The target is a DUF4440 domain-containing protein from Bacillota.

Target sequence: MKDAIQTSKTIWNAMHEENKEALETYIMPNAWFVHMGITADRDEEIAIIMKRGIVYDTINIEKQEVNTVGPVTFVYSKMKLTAIVNGQSVTNPFVVTEAYIEEEGKLRLASMSYTRINY

Starting nanobody, numbered sequentially rather than by an antibody scheme: QVQLQESGGGLVQAGGSLRLSCATSTHNINNSIIAWFRQAPGKEREFVAVLIPRFGLTDYANSVKNRFTISRDNAKNTVYLQMNSLKPEDTAVYYCAATQSLKGIRRPEGYNNWGQGTQVTVSS

Predicted complex (target, then binder):
Amino acid sequence: MKDAIQTSKTIWNAMHEENKEALETYIMPNAWFVHMGITADRDEEIAIIMKRGIVYDTINIEKQEVNTVGPVTFVYSKMKLTAIVNGQSVTNPFVVTEAYIEEEGKLRLASMSYTRINY
Amino acid sequence: QVQLQESGGGLVQAGGSLRLSCATSTHNINNSIIAWFRQAPGKEREFVAVLIPRFGLTDYANSVKNRFTISRDNAKNTVYLQMNSLKPEDTAVYYCAATQSLKGIRRPEGYNNWGQGTQVTVSS
């Protein structure tokens, strides 16, 4: 539980700082990301970040909840994300579903899906 | 289910320019990845350019880099290929294609929707 929240925060900080090495360390090579209908694997997601196709300007995590189901630890991160996409700053509320598995004693991200909140 | 229709092909002298259009039937182009491929007689389809509208990202084959530009119309669900400094080697049928996954976007097998193609002929 504590390790999952810390791993989640490390990944979000790495996205903000565009830290490729940290992203490769904490994300499984075959992990998938879903961005509102577009699917990317880890290396594609990192490439999007490094090419600044999405710039994580402000990541305001409001709440994180952890739920362990069998071998999978889920972190549900409720946030307001300010991102720069195509030169335009946009702020959206999300619950991001993050799935972690343990590999060689360490948690690594296996899946991340952005669910936009419609208020 | 995305329907694609290319237009803008024709005959042009070497050094000239053409703009190809790909009209799409999607109501939100940001939910698609759109690419151009080309096929010369007796050859396999080869990657030309790709647009990832959600992220504003583009990529190009080395043979067309700095001569071709892929773009979109903000008001229409239309993708363009601006082709400058055309060479006889650019002669081919040009196809637009669509998919929803970044996996294999430089390969024809990554795409499950294709247009009918438009002929581009560059004379020497």

All structures and outcomes described here are computed predictions, and none rests on a measurement of binding.

## Design 1: positions 31, 102 and 103

The binder receives lysine in place of Asn31, threonine in place of Leu102 and phenylalanine in place of Lys103, for a large predicted loss. In the starting CDR3, Leu102 lies against target Ala40, Glu44 and Ile48, and the backbone of Lys103 hydrogen-bonds to target Glu44. A small, polar threonine may cover that patch poorly, but the variant cannot be placed reliably, so the cause is uncertain. The starting design remains the incumbent.

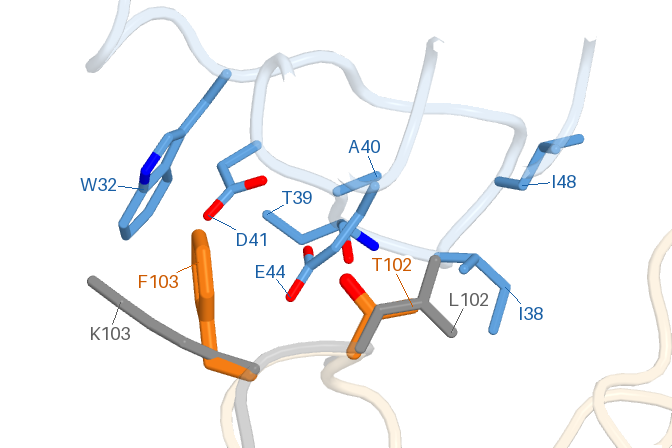
Threonine at 102 and phenylalanine at 103 are overlaid on the earlier pose, with old side chains gray, new ones orange, and target residues, including Trp32, Glu44 and Ile48, blue. Dashes in these pictures mark polar contacts in a single prediction; the description keeps to bonds found in a majority of the models.

## Design 2: positions 32 and 103

Leucine in place of Ser32, with arginine in place of Lys103, is expected to enhance affinity. Residue 32 only grazes target Ile38 in either form. Arg103 keeps the backbone bond to target Glu44 and adds packing against target Trp32, whose aromatic ring suits a flat guanidinium group. Hydrogen bonds also appear from the Pro53 backbone to target Asn86 and from Ser101 to target Thr39. Neither mutation is tested alone, and both carry forward.

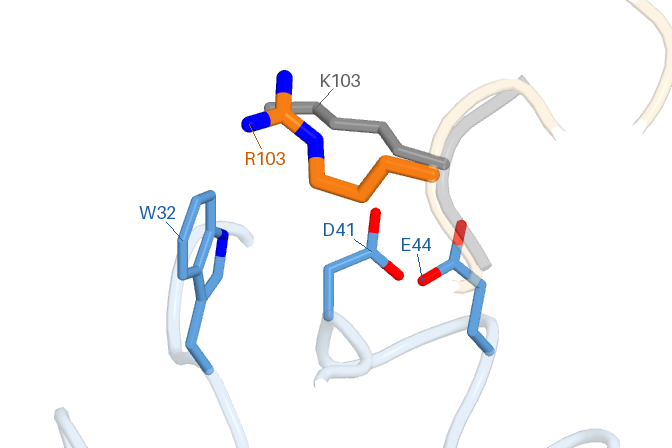
Arginine in place of Lys103 is shown with target Trp32, Asp41 and Glu44.

## Design 3: positions 55, 100 and 102

Tyrosine in place of Phe55, histidine in place of Gln100 and tyrosine in place of Leu102 are together computed to be unfavorable. The ring at 55 exchanges target His35 for target Val85, while residues 100 and 102 keep their contacts. Binder Ile33 leaves target Ile38, and both newly gained hydrogen bonds disappear, suggesting that the bulkier residues shift the loops.

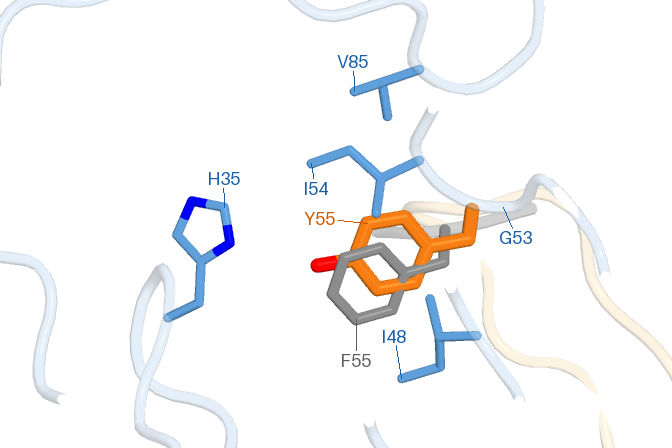
Tyrosine in place of Phe55 is shown among target His35, Ile48, Gly53, Ile54 and Val85.

## Design 4: positions 32, 53, 54 and 100

Serine in place of Leu32, alanine in place of Pro53, lysine in place of Arg54 and arginine in place of Gln100 are predicted to be severely damaging. The incumbent uses Pro53, Arg54 and Gln100 to engage target Asn86, Met36 and Thr39, respectively. No dependable binding mode emerges to show which of these contacts suffers.

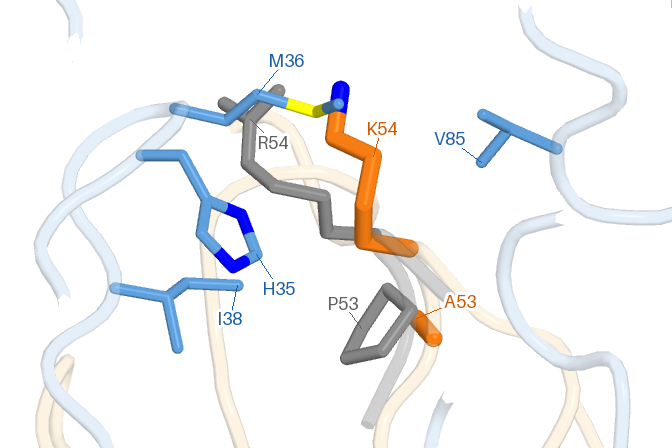
Lysine at 54 and alanine at 53 appear with target His35, Met36, Ile38 and Val85.

## Design 5: positions 54, 100 and 101

Methionine in place of Arg54, asparagine in place of Gln100 and alanine in place of Ser101 yield a predicted gain. Where Arg54 rests on target Met36, Met54 meets target His35 and Ile38, and a flexible, uncharged chain plausibly suits this largely nonpolar patch. Residue 100 retains its main-chain hydrogen bond with target Thr39, while Ala101 gives up the bond that serine makes there. All three mutations enter the incumbent.

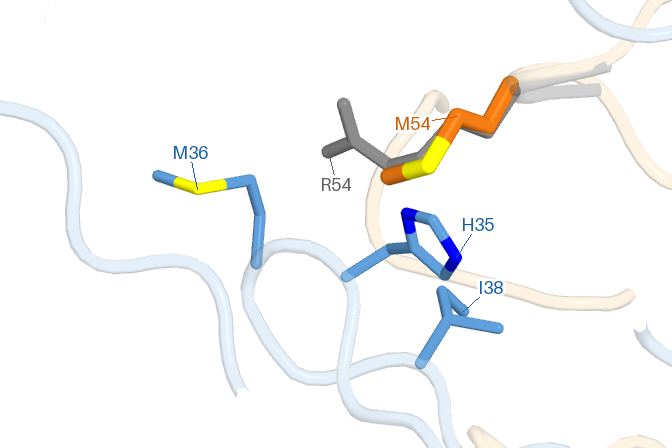
Methionine in place of Arg54 is shown beside target His35, Met36 and Ile38.

## Design 6: positions 52, 53 and 102

Leucine in place of Ile52, alanine in place of Pro53 and valine in place of Leu102 are expected to reduce affinity sharply. Leu52 gains contact with target Ile48, whereas the shorter Val102 no longer reaches target Ile38 or Ile48. Backbone hydrogen bonds vanish from binder residues 53 and 56 to target Asn86, and from Arg103 to target Glu44. The new packing apparently cannot offset these losses.

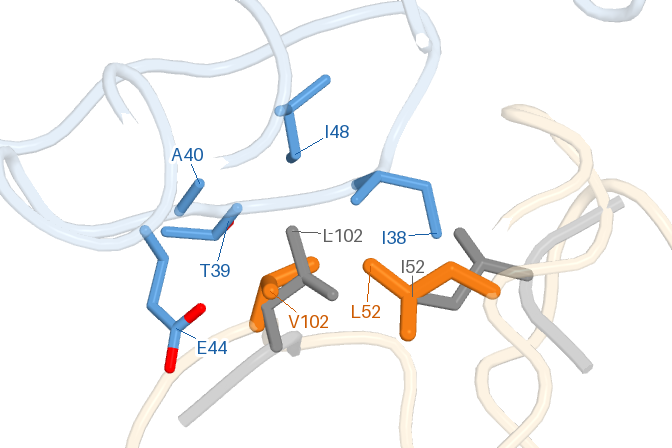
Valine at 102 and leucine at 52 appear with target Ile38, Ala40, Glu44 and Ile48.

## Design 7: positions 54, 100, 101 and 103

Leucine in place of both Met54 and Asn100, serine in place of Ala101 and histidine in place of Arg103 bring a predicted loss. Leu54 adds contact with target Met36, and Ser101 regains its bond to target Thr39. His103, however, lacks the incumbent arginine's packing against target Trp32 and its salt bridge to target Asp41. The shorter, mostly neutral side chain may cost more than the additions supply.

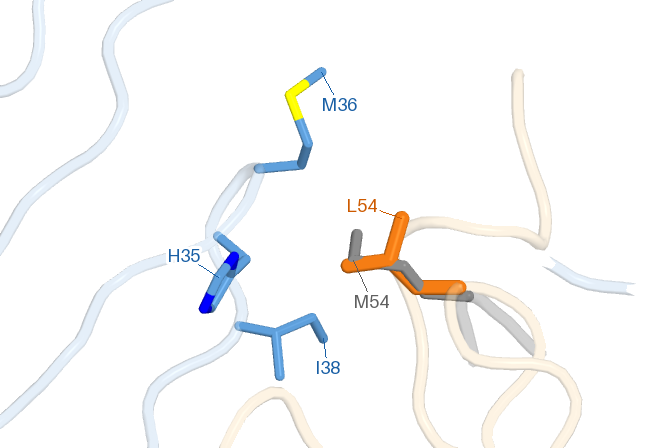
Leucine in place of Met54 is shown with target His35, Met36 and Ile38.

## Design 8: positions 32, 55, 100 and 103

Glycine in place of Leu32, leucine in place of Phe55, lysine in place of Asn100 and tyrosine in place of Arg103 are computed to be highly unfavorable. The design removes both the aromatic ring lodged among target His35, Ile48, Gly53 and Ile54 and the charge paired with target Asp41. Either could matter, although the modelled complex is too uncertain to tell.

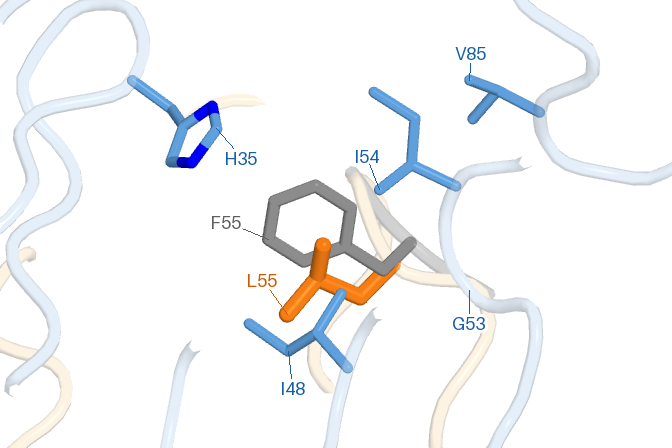
Leucine in place of Phe55 is overlaid on the earlier pose, near target His35, Ile48, Gly53 and Ile54.

## Design 9: positions 31 and 52

With tyrosine in place of Asn31 and leucine in place of Ile52, the predicted loss is large. In the incumbent, Asn31 merely brushes target Met36 and Ile38, and Ile52 has no persistent target partner. The variant has no reliable placement, and contacts do not explain the result. Leu52 is shared with design 6, hinting that the β-branched isoleucine supports the shape of CDR2.

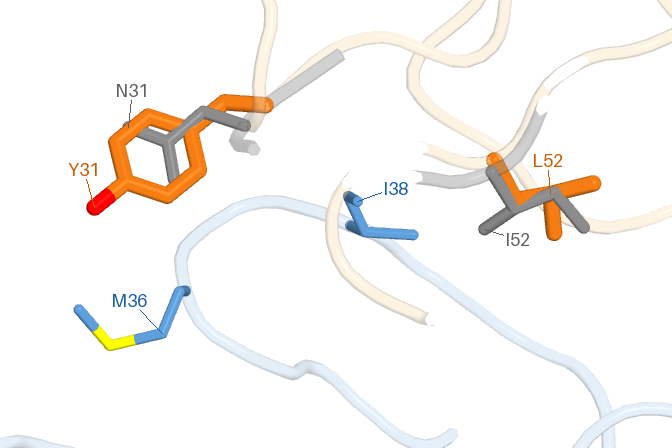
Tyrosine at 31 and leucine at 52 appear with target Met36 and Ile38.

## Design 10: positions 30, 31 and 102

Aspartate in place of Asn30, tyrosine in place of Asn31 and valine in place of Leu102 are predicted to be strongly damaging. Residue 30 loses its faint contact with target Ile38, Tyr31 stays peripheral, and Val102 falls short of target Ile38 and Ile48. Although Arg103 gains packing against target Asp41, the binder's backbone bonds to target Asn86 and Glu44 are lost, which suggests looser seating of both CDR2 and CDR3.

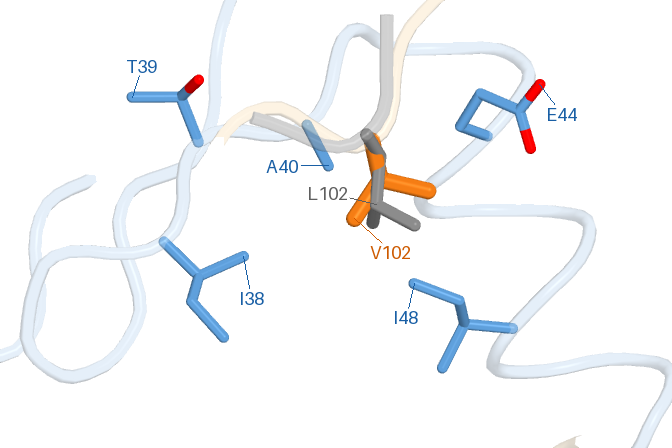
Valine in place of Leu102 is shown with target Ile38, Thr39, Ala40, Glu44 and Ile48.

## Design 11: positions 53 and 102

Alanine in place of Pro53, paired with valine in place of Leu102, is expected to reduce affinity. Residue 102 again covers less surface, and the backbone bonds to target Asn86 and Glu44 disappear, despite new packing of Phe55 against target Ile38 and Arg103 against target Asp41. Design 6 differs only by Leu52 and fares worse, which supports keeping isoleucine there.

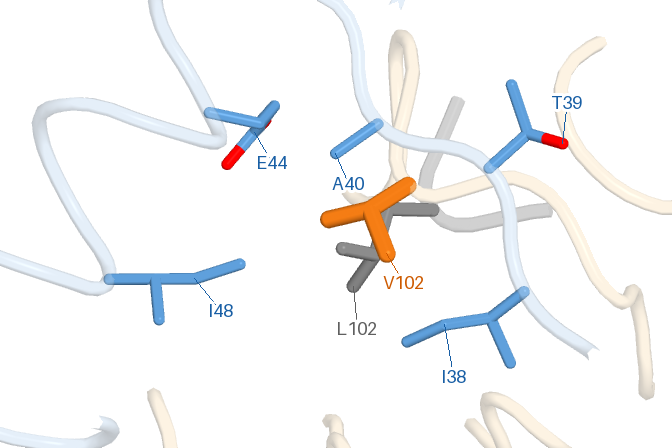
Target Ile38, Thr39, Ala40, Glu44 and Ile48 are drawn around valine in place of Leu102.

## Design 12: positions 31, 54, 100 and 101

Arginine in place of both Asn31 and Asn100, leucine in place of Met54 and serine in place of Ala101 are computed to be unfavorable. Neither arginine adds a contact. Leu54 trades target Ile38 for target Met36, and binder Gly56 loses its bond to target Asn86. As in design 7, restoring the bond from Ser101 to target Thr39 seems insufficient compensation.

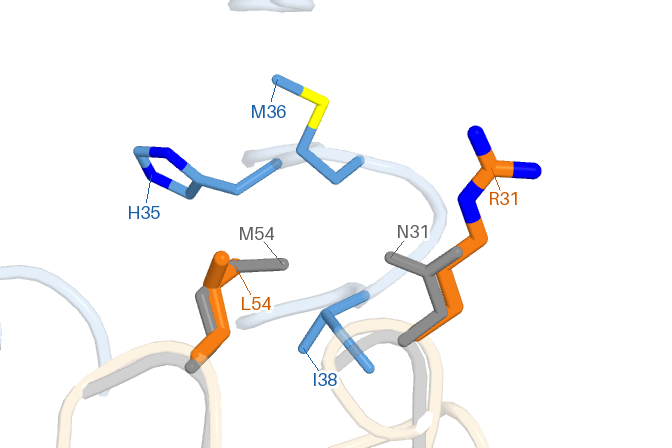
Leucine at 54 and arginine at 31 appear beside target His35, Met36 and Ile38.

## Design 13: positions 31, 33, 54 and 101

Leucine in place of Asn31, glutamate in place of Ile33, valine in place of Met54 and methionine in place of Ala101 produce a large predicted loss. Ile33 and Met54 both lean on target Ile38 in the incumbent. A carboxylate and a shortened side chain would probably serve that hydrophobic residue poorly, though there is no trustworthy model of the variant complex to confirm this.

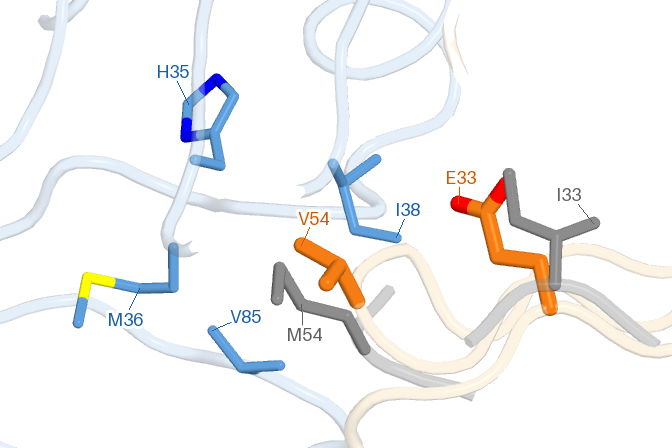
Valine at 54 and glutamate at 33 are overlaid on the earlier pose, with target His35, Met36, Ile38 and Val85.

## Design 14: positions 31, 53, 102 and 106

Tyrosine in place of Asn31, alanine in place of Pro53, valine in place of Leu102 and glycine in place of Arg106 are predicted to be advantageous. Val102 still misses target Ile38 and Ile48, but Tyr31 and Met54 now settle against target Met36, and the backbones of Ala53 and Met54 both bond to target Asn86.

Only Tyr31 and Gly106 separate this design from design 11, and Tyr31 also occurs in designs 9 and 10, both large predicted losses. Residue 106 has no stable target contact before or after, so glycine may act indirectly through loop conformation, although its effect is not isolated. All four mutations carry forward.

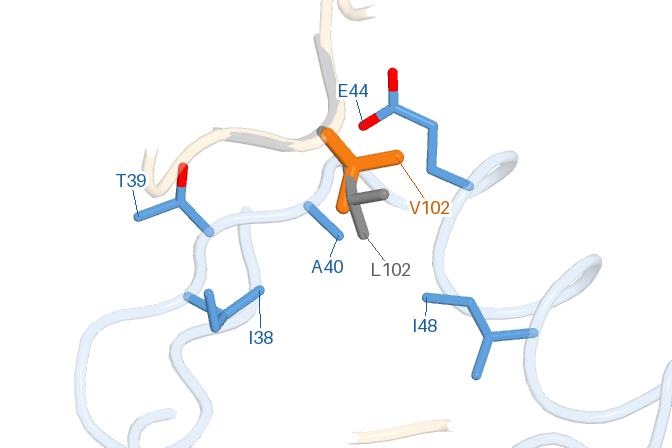
Valine in place of Leu102 appears alongside target Ile38, Thr39, Ala40, Glu44 and Ile48.

## Design 15: positions 31, 55, 57 and 103

Aspartate in place of Tyr31, valine in place of Phe55, glutamine in place of Leu57 and isoleucine in place of Arg103 are expected to reduce affinity greatly. Every replaced residue packs against the target in the incumbent, with Leu57 covering target Ile48, Lys51 and Gly53 next to Phe55. Smaller or more polar substitutes presumably erode this surface, and the variant finds no well-defined orientation.

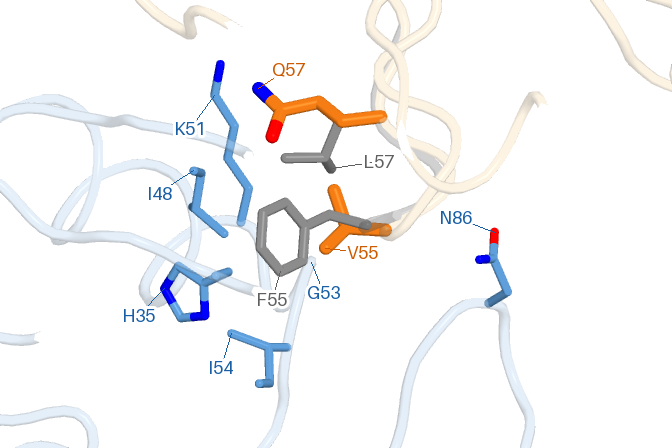
Valine at 55 and glutamine at 57 are overlaid on the earlier pose, near target His35, Ile48, Lys51, Gly53 and Ile54.

## Design 16: positions 53 and 102

Proline in place of Ala53 and leucine in place of Val102 give a predicted loss. Leucine now reaches no more target residues than valine does, and Met54 loses its backbone bond to target Asn86. The preference seen in design 11 is thus reversed, implying that the better pair depends on the residues at 31, 106 or both. The incumbent stands.

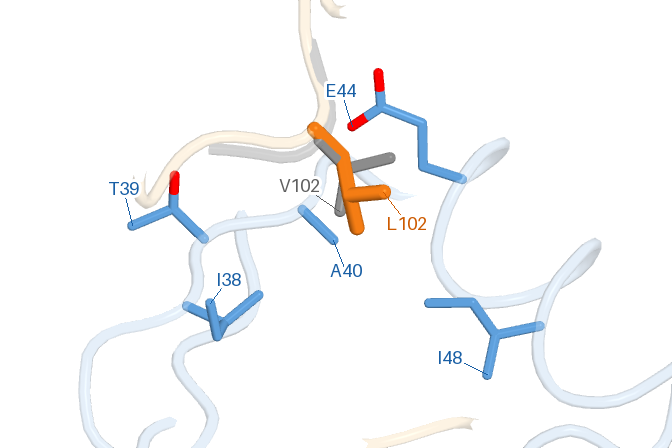
Leucine in place of Val102 is shown with target Ile38, Thr39, Ala40, Glu44 and Ile48.

## What the predictions favor

Design 14 is the best overall, with a large predicted gain over the start and an interface modelled with moderate confidence.

Final sequence: QVQLQESGGGLVQAGGSLRLSCATSTHNINYLIIAWFRQAPGKEREFVAVLIAMFGLTDYANSVKNRFTISRDNAKNTVYLQMNSLKPEDTAVYYCAATNAVRGIGRPEGYNNWGQGTQVTVSS

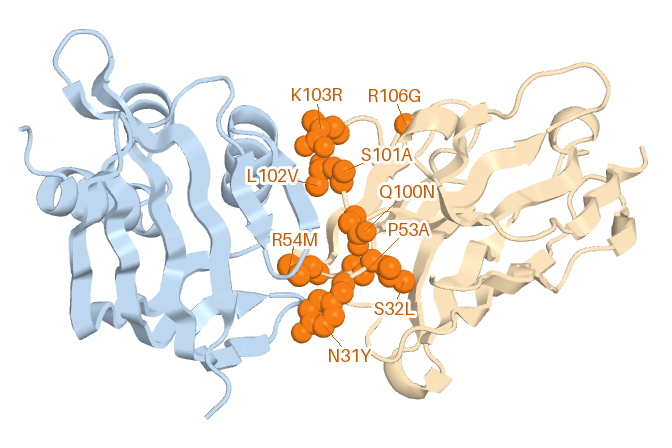
The final complex shows the target in pale blue and the binder in pale orange, with side chains that differ from the start as orange spheres.

The predictions favor a binder that combines hydrophobic packing with backbone hydrogen bonds, although grouped mutations leave individual preferences inferred. Aromatic Tyr31 and nonpolar Ile33 and Met54 together cover target His35, Met36 and Ile38, while Phe55 and Leu57 supply a ring and an aliphatic chain around target Ile48 and Gly53. At 103, the long, cationic arginine is preferred beside target Trp32 and Glu44.

The binder's main chain holds target Asn86 through residues 53, 54 and 56, and target Thr39 through residues 100 and 102. Position 102 favors an aliphatic side chain: leucine alongside Pro53 in the earlier background, and valine alongside Ala53 once Tyr31 and Gly106 are present. The predictions disfavor leucine at 52, as well as combinations that replace Phe55 or Arg103, put polar groups at 33 or 57, or break the backbone bonds to target Asn86.